Scientist: The target is a transcriptional regulator from Methanosarcinaceae.

Target sequence: MLFEQAVSELDLLQRHLAVLKVVAARGPIGILKLSDATGMEVHKIRYSLRILEQNGLIRPSQQGAVLGDNYTGFMETMEQNFRNLENILRTVEEQGKQIEEQ

Starting binder: SRNYSDAEKEKAVIKIPQLISELAAALADKPNLDPEHIEYLLQKIIEGFVILYPEKYDGDSHDHATEIEAYVLNLIAQ

The structures and outcomes discussed here are all computed predictions, not measurements.

What does p.Asp63Val do? The binder's Asp63, in helix 3, rests against target Ser61.

Colleague: Predicted binding is improved, and this variant becomes the parent. Valine keeps that contact and adds target Pro60, whose nonpolar ring probably suits a hydrocarbon neighbour better than a charged one.

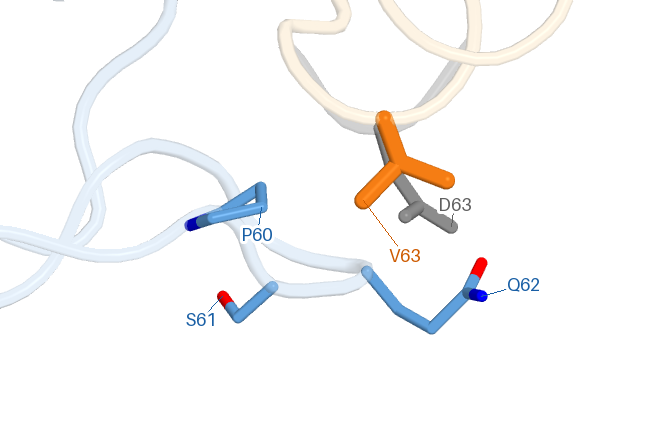
The p.Asp63Val site, with the old side chain gray, the new one orange, and target Pro60, Ser61 and Gln62 blue. The close-ups each come from a single predicted structure, whose polar contacts are dashed; the discussion ignores those that don't recur across predictions.

Scientist: And p.Asp60Thr? This binder loop aspartate touches target Gly30 and Leu32, hydrogen-bonds to the backbone of Ile31, Leu32 and Lys33, and forms a salt bridge with Lys33.

Colleague: The variant is far less likely to bind, by the model, and cannot be placed reliably. Threonine's neutral hydroxyl presumably cannot replace a carboxylate that serves both backbone and lysine.

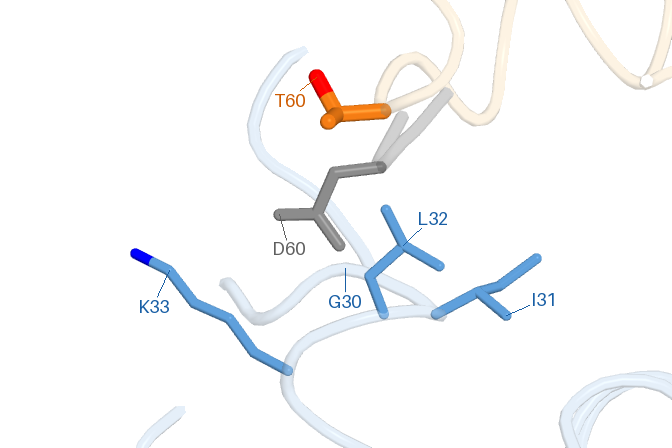
Mutation p.Asp60Thr beside target Gly30, Ile31, Leu32 and Lys33.

Scientist: What about p.Gly59Phe, in the same loop? Glycine only grazes target Leu32.

Colleague: Predicted binding is sharply reduced. No dependable arrangement emerges, so I can only suggest that a large ring is hard to accommodate here.

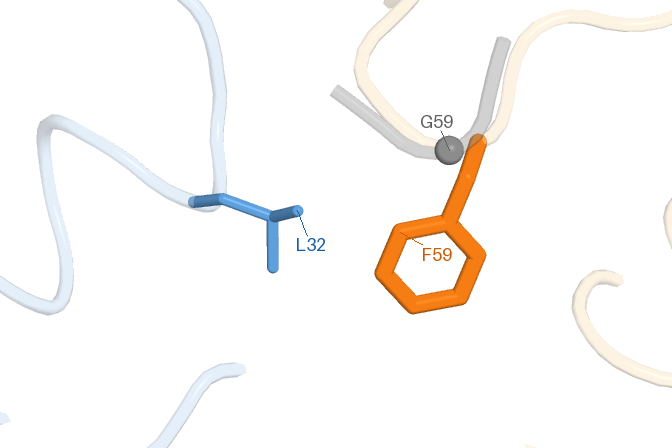
Mutation p.Gly59Phe near target Leu32.

Scientist: Back in helix 3, p.Val63Ala changes the valine lying against target Pro60 and Ser61.

Colleague: That reduces predicted binding, so valine stays. Alanine hardly reaches either residue, suggesting that one methyl group is too little to cover this patch.

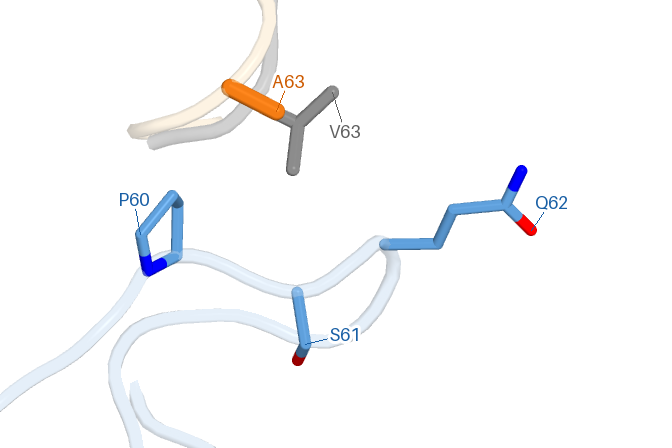
Mutation p.Val63Ala with target Pro60, Ser61 and Gln62.

Scientist: In binder helix 2, Pro35 sits against target Tyr47. How does p.Pro35Leu fare?

Colleague: By the model, it is less likely to bind. Its placement is uncertain, but proline's compact, rigid ring may fit the tyrosine better than leucine does.

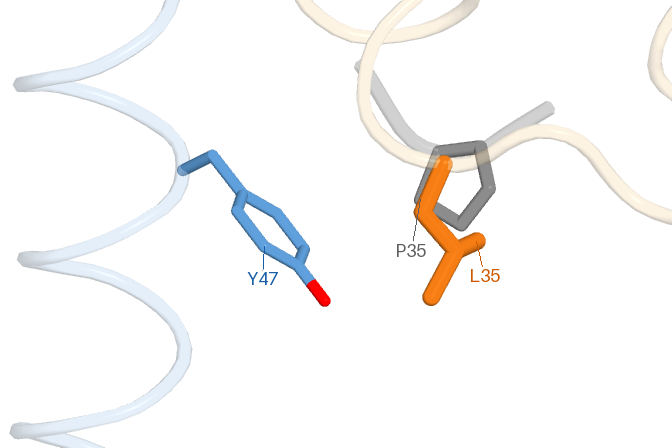
Mutation p.Pro35Leu beside target Tyr47.

Scientist: What of p.Thr66Leu? This helix 3 threonine has no consistent contact with the target.

Colleague: Predicted binding is greatly improved, and Leu66 joins Val63 in the parent. Leucine reaches target Pro60, probably burying more of the nonpolar surface around that ring.

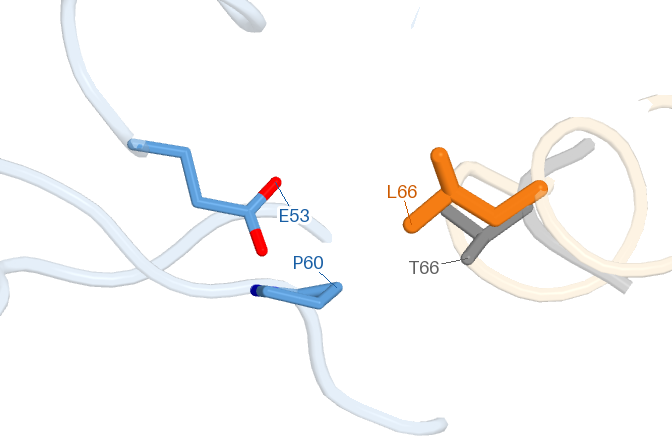
Mutation p.Thr66Leu with target Glu53 and Pro60.

Scientist: Then p.Glu39Trp, in helix 2? The glutamate lies against target His43, Arg46 and Tyr47, with salt bridges to Arg46 and Arg50.

Colleague: Binding becomes much less likely, by the model, with no convincing docked structure. Tryptophan removes the charge that complements two arginines, and its bulk may also crowd them.

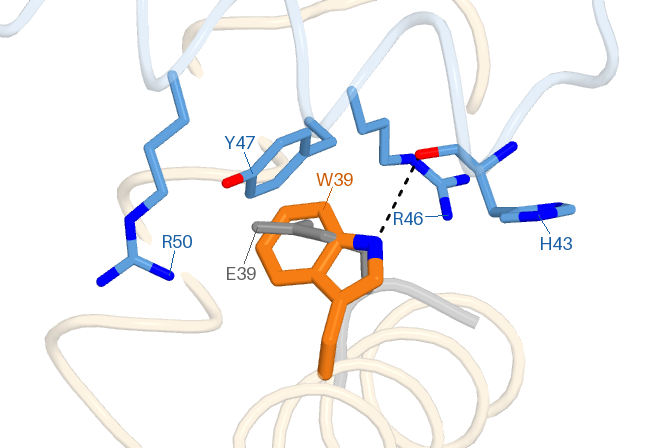
Mutation p.Glu39Trp among target His43, Arg46, Tyr47 and Arg50.

Scientist: One turn earlier, binder Glu36 pairs with target Arg15 and touches Tyr47. What happens with p.Glu36Trp?

Colleague: There is a large reduction in predicted binding. Tryptophan meets target Leu12, Lys44 and Tyr47, but the wider contact apparently cannot make up for the lost salt bridge.

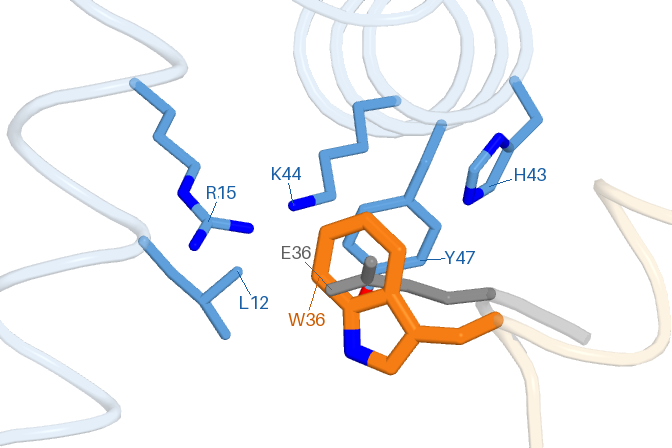
Mutation p.Glu36Trp with target Leu12, Arg15, His43, Lys44 and Tyr47.

Scientist: How about p.Leu66Trp, replacing the parent's leucine on target Pro60?

Colleague: The model makes it far less likely to bind. Tryptophan still touches Pro60, and binder Glu39 gains packing against target Arg50, but binder His62 loses target Ile31. The large ring may disturb how helix 3 sits.

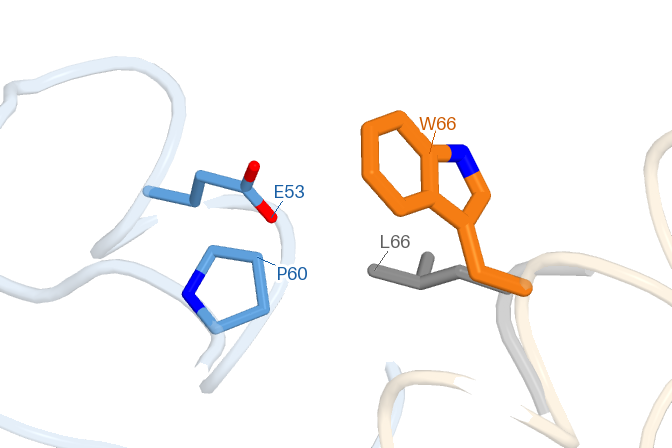
Mutation p.Leu66Trp near target Glu53 and Pro60.

Scientist: And p.Gln43Glu? This helix 2 glutamine contacts target Val42 and Arg46.

Colleague: Predicted binding is reduced. On the target, glutamate keeps Val42 but trades Arg46 for His43, making hydrogen bonds that include one to its backbone. These contacts don't clearly explain the decline.

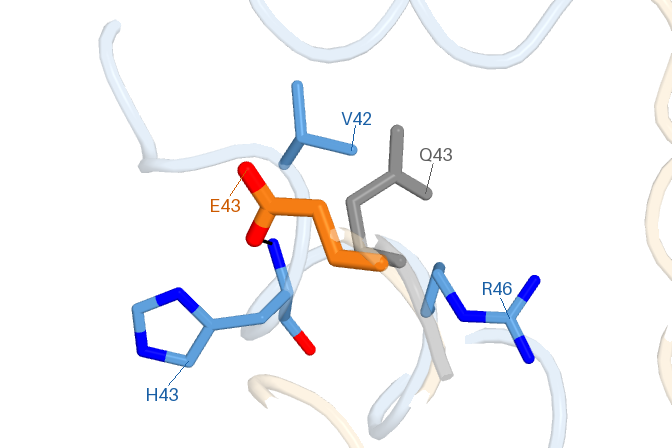
Mutation p.Gln43Glu with target Val42, His43 and Arg46.

Scientist: Returning to the loop glycine that brushes target Leu32, what does p.Gly59Ile give?

Colleague: A variant less likely to bind, by the model. Isoleucine does settle against Leu32, but fitting its branched bulk into the loop may cost more than the contact returns.

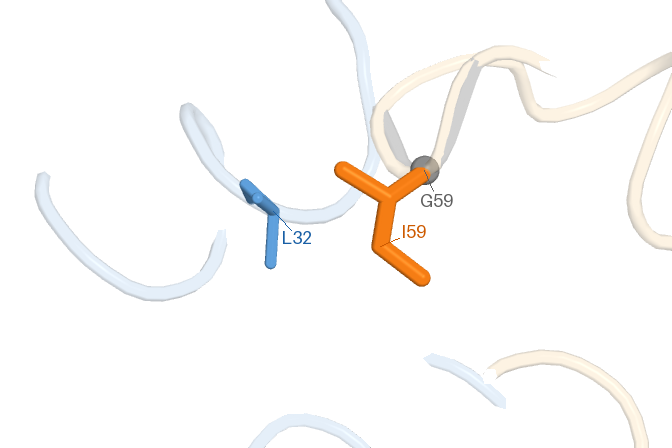
Mutation p.Gly59Ile beside target Leu32.

Scientist: Next door, p.Asp60Glu changes the aspartate that holds the target's backbone and pairs with its Lys33.

Colleague: That lowers predicted binding. Backbone hydrogen bonds shift to target Gly30, Ile31 and Leu32, and the salt bridge disappears. Binder His62 exchanges target Ile31 for Gly64, binder His64 hydrogen-bonds to target Gln62, and binder Glu39 gains packing against target Arg50. With charge conserved, the extra length probably spoils the fit.

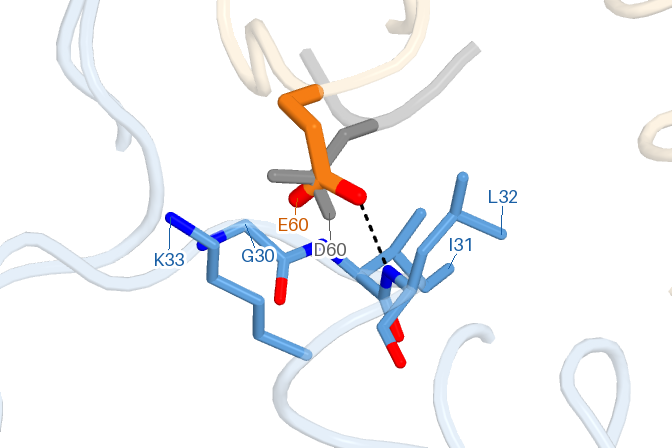
Mutation p.Asp60Glu with target Gly30, Ile31, Leu32 and Lys33.

Scientist: What about p.Leu66Phe, at the helix 3 leucine touching target Pro60?

Colleague: Predicted binding is greatly reduced, so leucine stays. Phenylalanine finds no stable contact, and binder His62 again loses target Ile31. The site seems to prefer an aliphatic side chain to a rigid aromatic one.

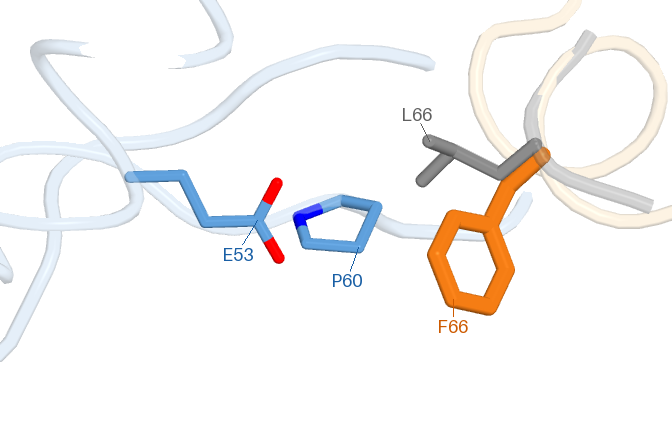
Mutation p.Leu66Phe near target Glu53 and Pro60.

Scientist: Binder His62, in helix 3, touches target Ile31, Leu49 and Pro60. How does p.His62Trp do?

Colleague: It is more likely to bind, by the model, and enters the parent. Tryptophan retains those contacts and adds target Glu53, Ile58, Arg59 and Ala65. Its larger ring probably fills a mostly hydrophobic hollow between the target's helices and strands.

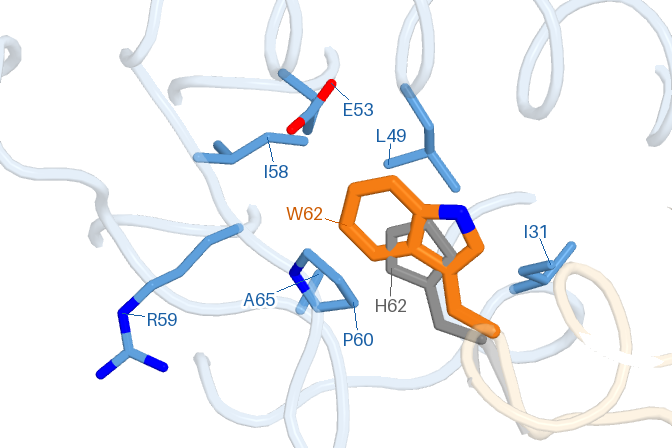
Mutation p.His62Trp among target Ile31, Leu49, Glu53, Ile58, Arg59, Pro60 and Ala65.

Scientist: Further along that helix, Glu69 forms salt bridges with target Arg46 and Arg50. What about p.Glu69Asp?

Colleague: Predicted binding is essentially unchanged, and the parent keeps glutamate. Both bridges survive, while binder Glu39 adds packing against Arg50. Charge appears to matter more than length here.

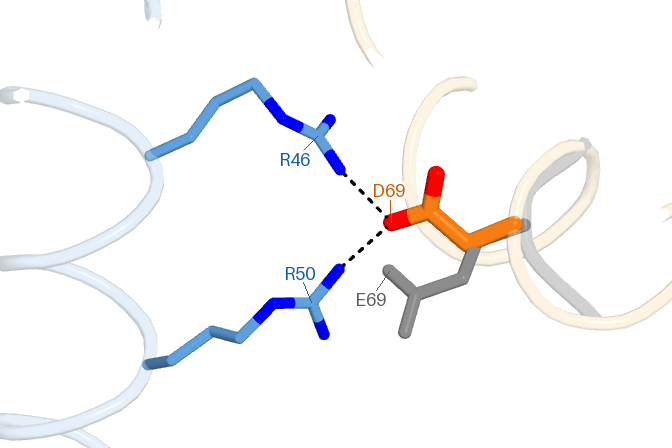
Mutation p.Glu69Asp with target Arg46 and Arg50.

Scientist: And p.Gly59Pro, where the loop skims target Leu32?

Colleague: The model finds it about as likely to bind, so glycine remains. Proline makes fuller contact with Leu32, and may be tolerated because it is more compact than isoleucine or phenylalanine.

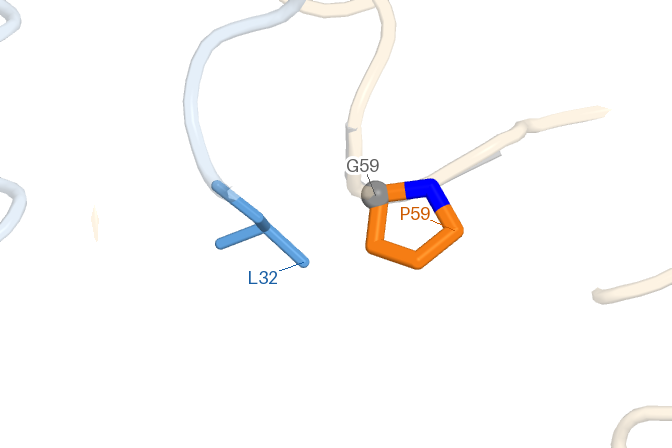
Mutation p.Gly59Pro beside target Leu32.

Scientist: What does p.Gln43Glu do now that the parent carries Trp62? Glutamine still touches target Val42 and Arg46.

Colleague: This time predicted binding is about the same, and glutamine stays. Glutamate again contacts target Val42 and His43, hydrogen-bonding to the latter's backbone. Its effect may depend on the surrounding design, but it helps neither parent.

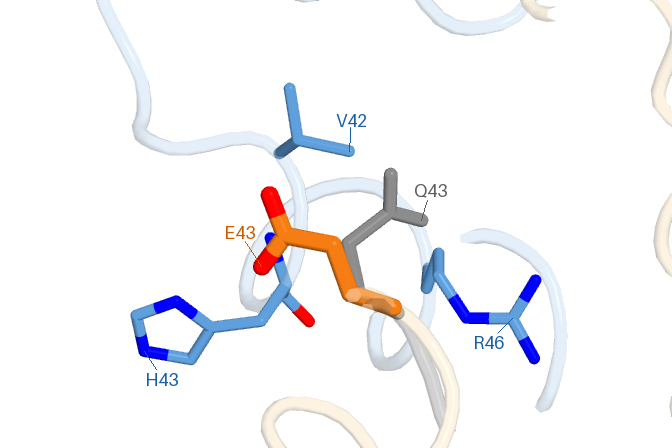
Mutation p.Gln43Glu near target Val42, His43 and Arg46.

Scientist: Which design comes out best overall?

Colleague: The one carrying p.His62Trp/p.Asp63Val/p.Thr66Leu. By the model, it is far more likely to bind than the start, and its interface is confidently predicted.

Final binder: SRNYSDAEKEKAVIKIPQLISELAAALADKPNLDPEHIEYLLQKIIEGFVILYPEKYDGDSWVHALEIEAYVLNLIAQ

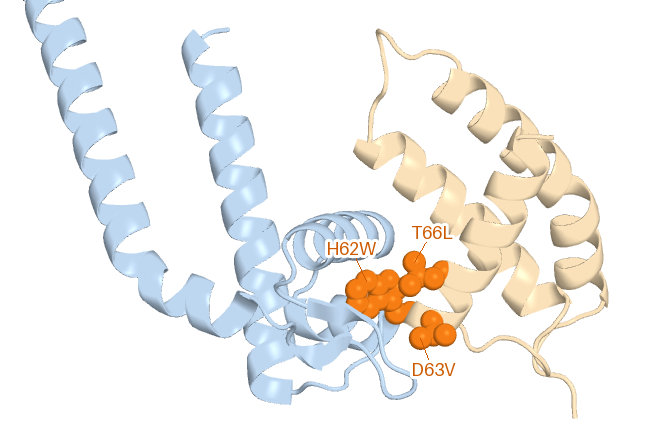
The final complex, with the target pale blue, the binder pale orange, and side chains differing from the start as orange spheres.

Scientist: So what does this target want from a binder?

Colleague: The predictions favor fitted hydrophobic side chains on helix 3: tryptophan at 62 against target Ile31, Leu49 and Ile58, valine at 63, which ends up against target Ser61 and Gln62, and leucine at 66 on target Pro60.

They also favor keeping the binder's acids: aspartate specifically at 60 for the target's backbone and Lys33, glutamate at 36 for target Arg15, and glutamate at 39 plus either acid at 69 for target Arg46 and Arg50. Binder Pro35, Tyr40 and Gln43 complete the helix 2 face, though no variant probes Tyr40.

They disfavor tryptophan in place of the acids at binder positions 36 and 39, aromatic rings at 66, bulky side chains at 59, alanine at 63 and leucine at 35. Extra size appears to help only where there is room for it and no salt bridge is sacrificed.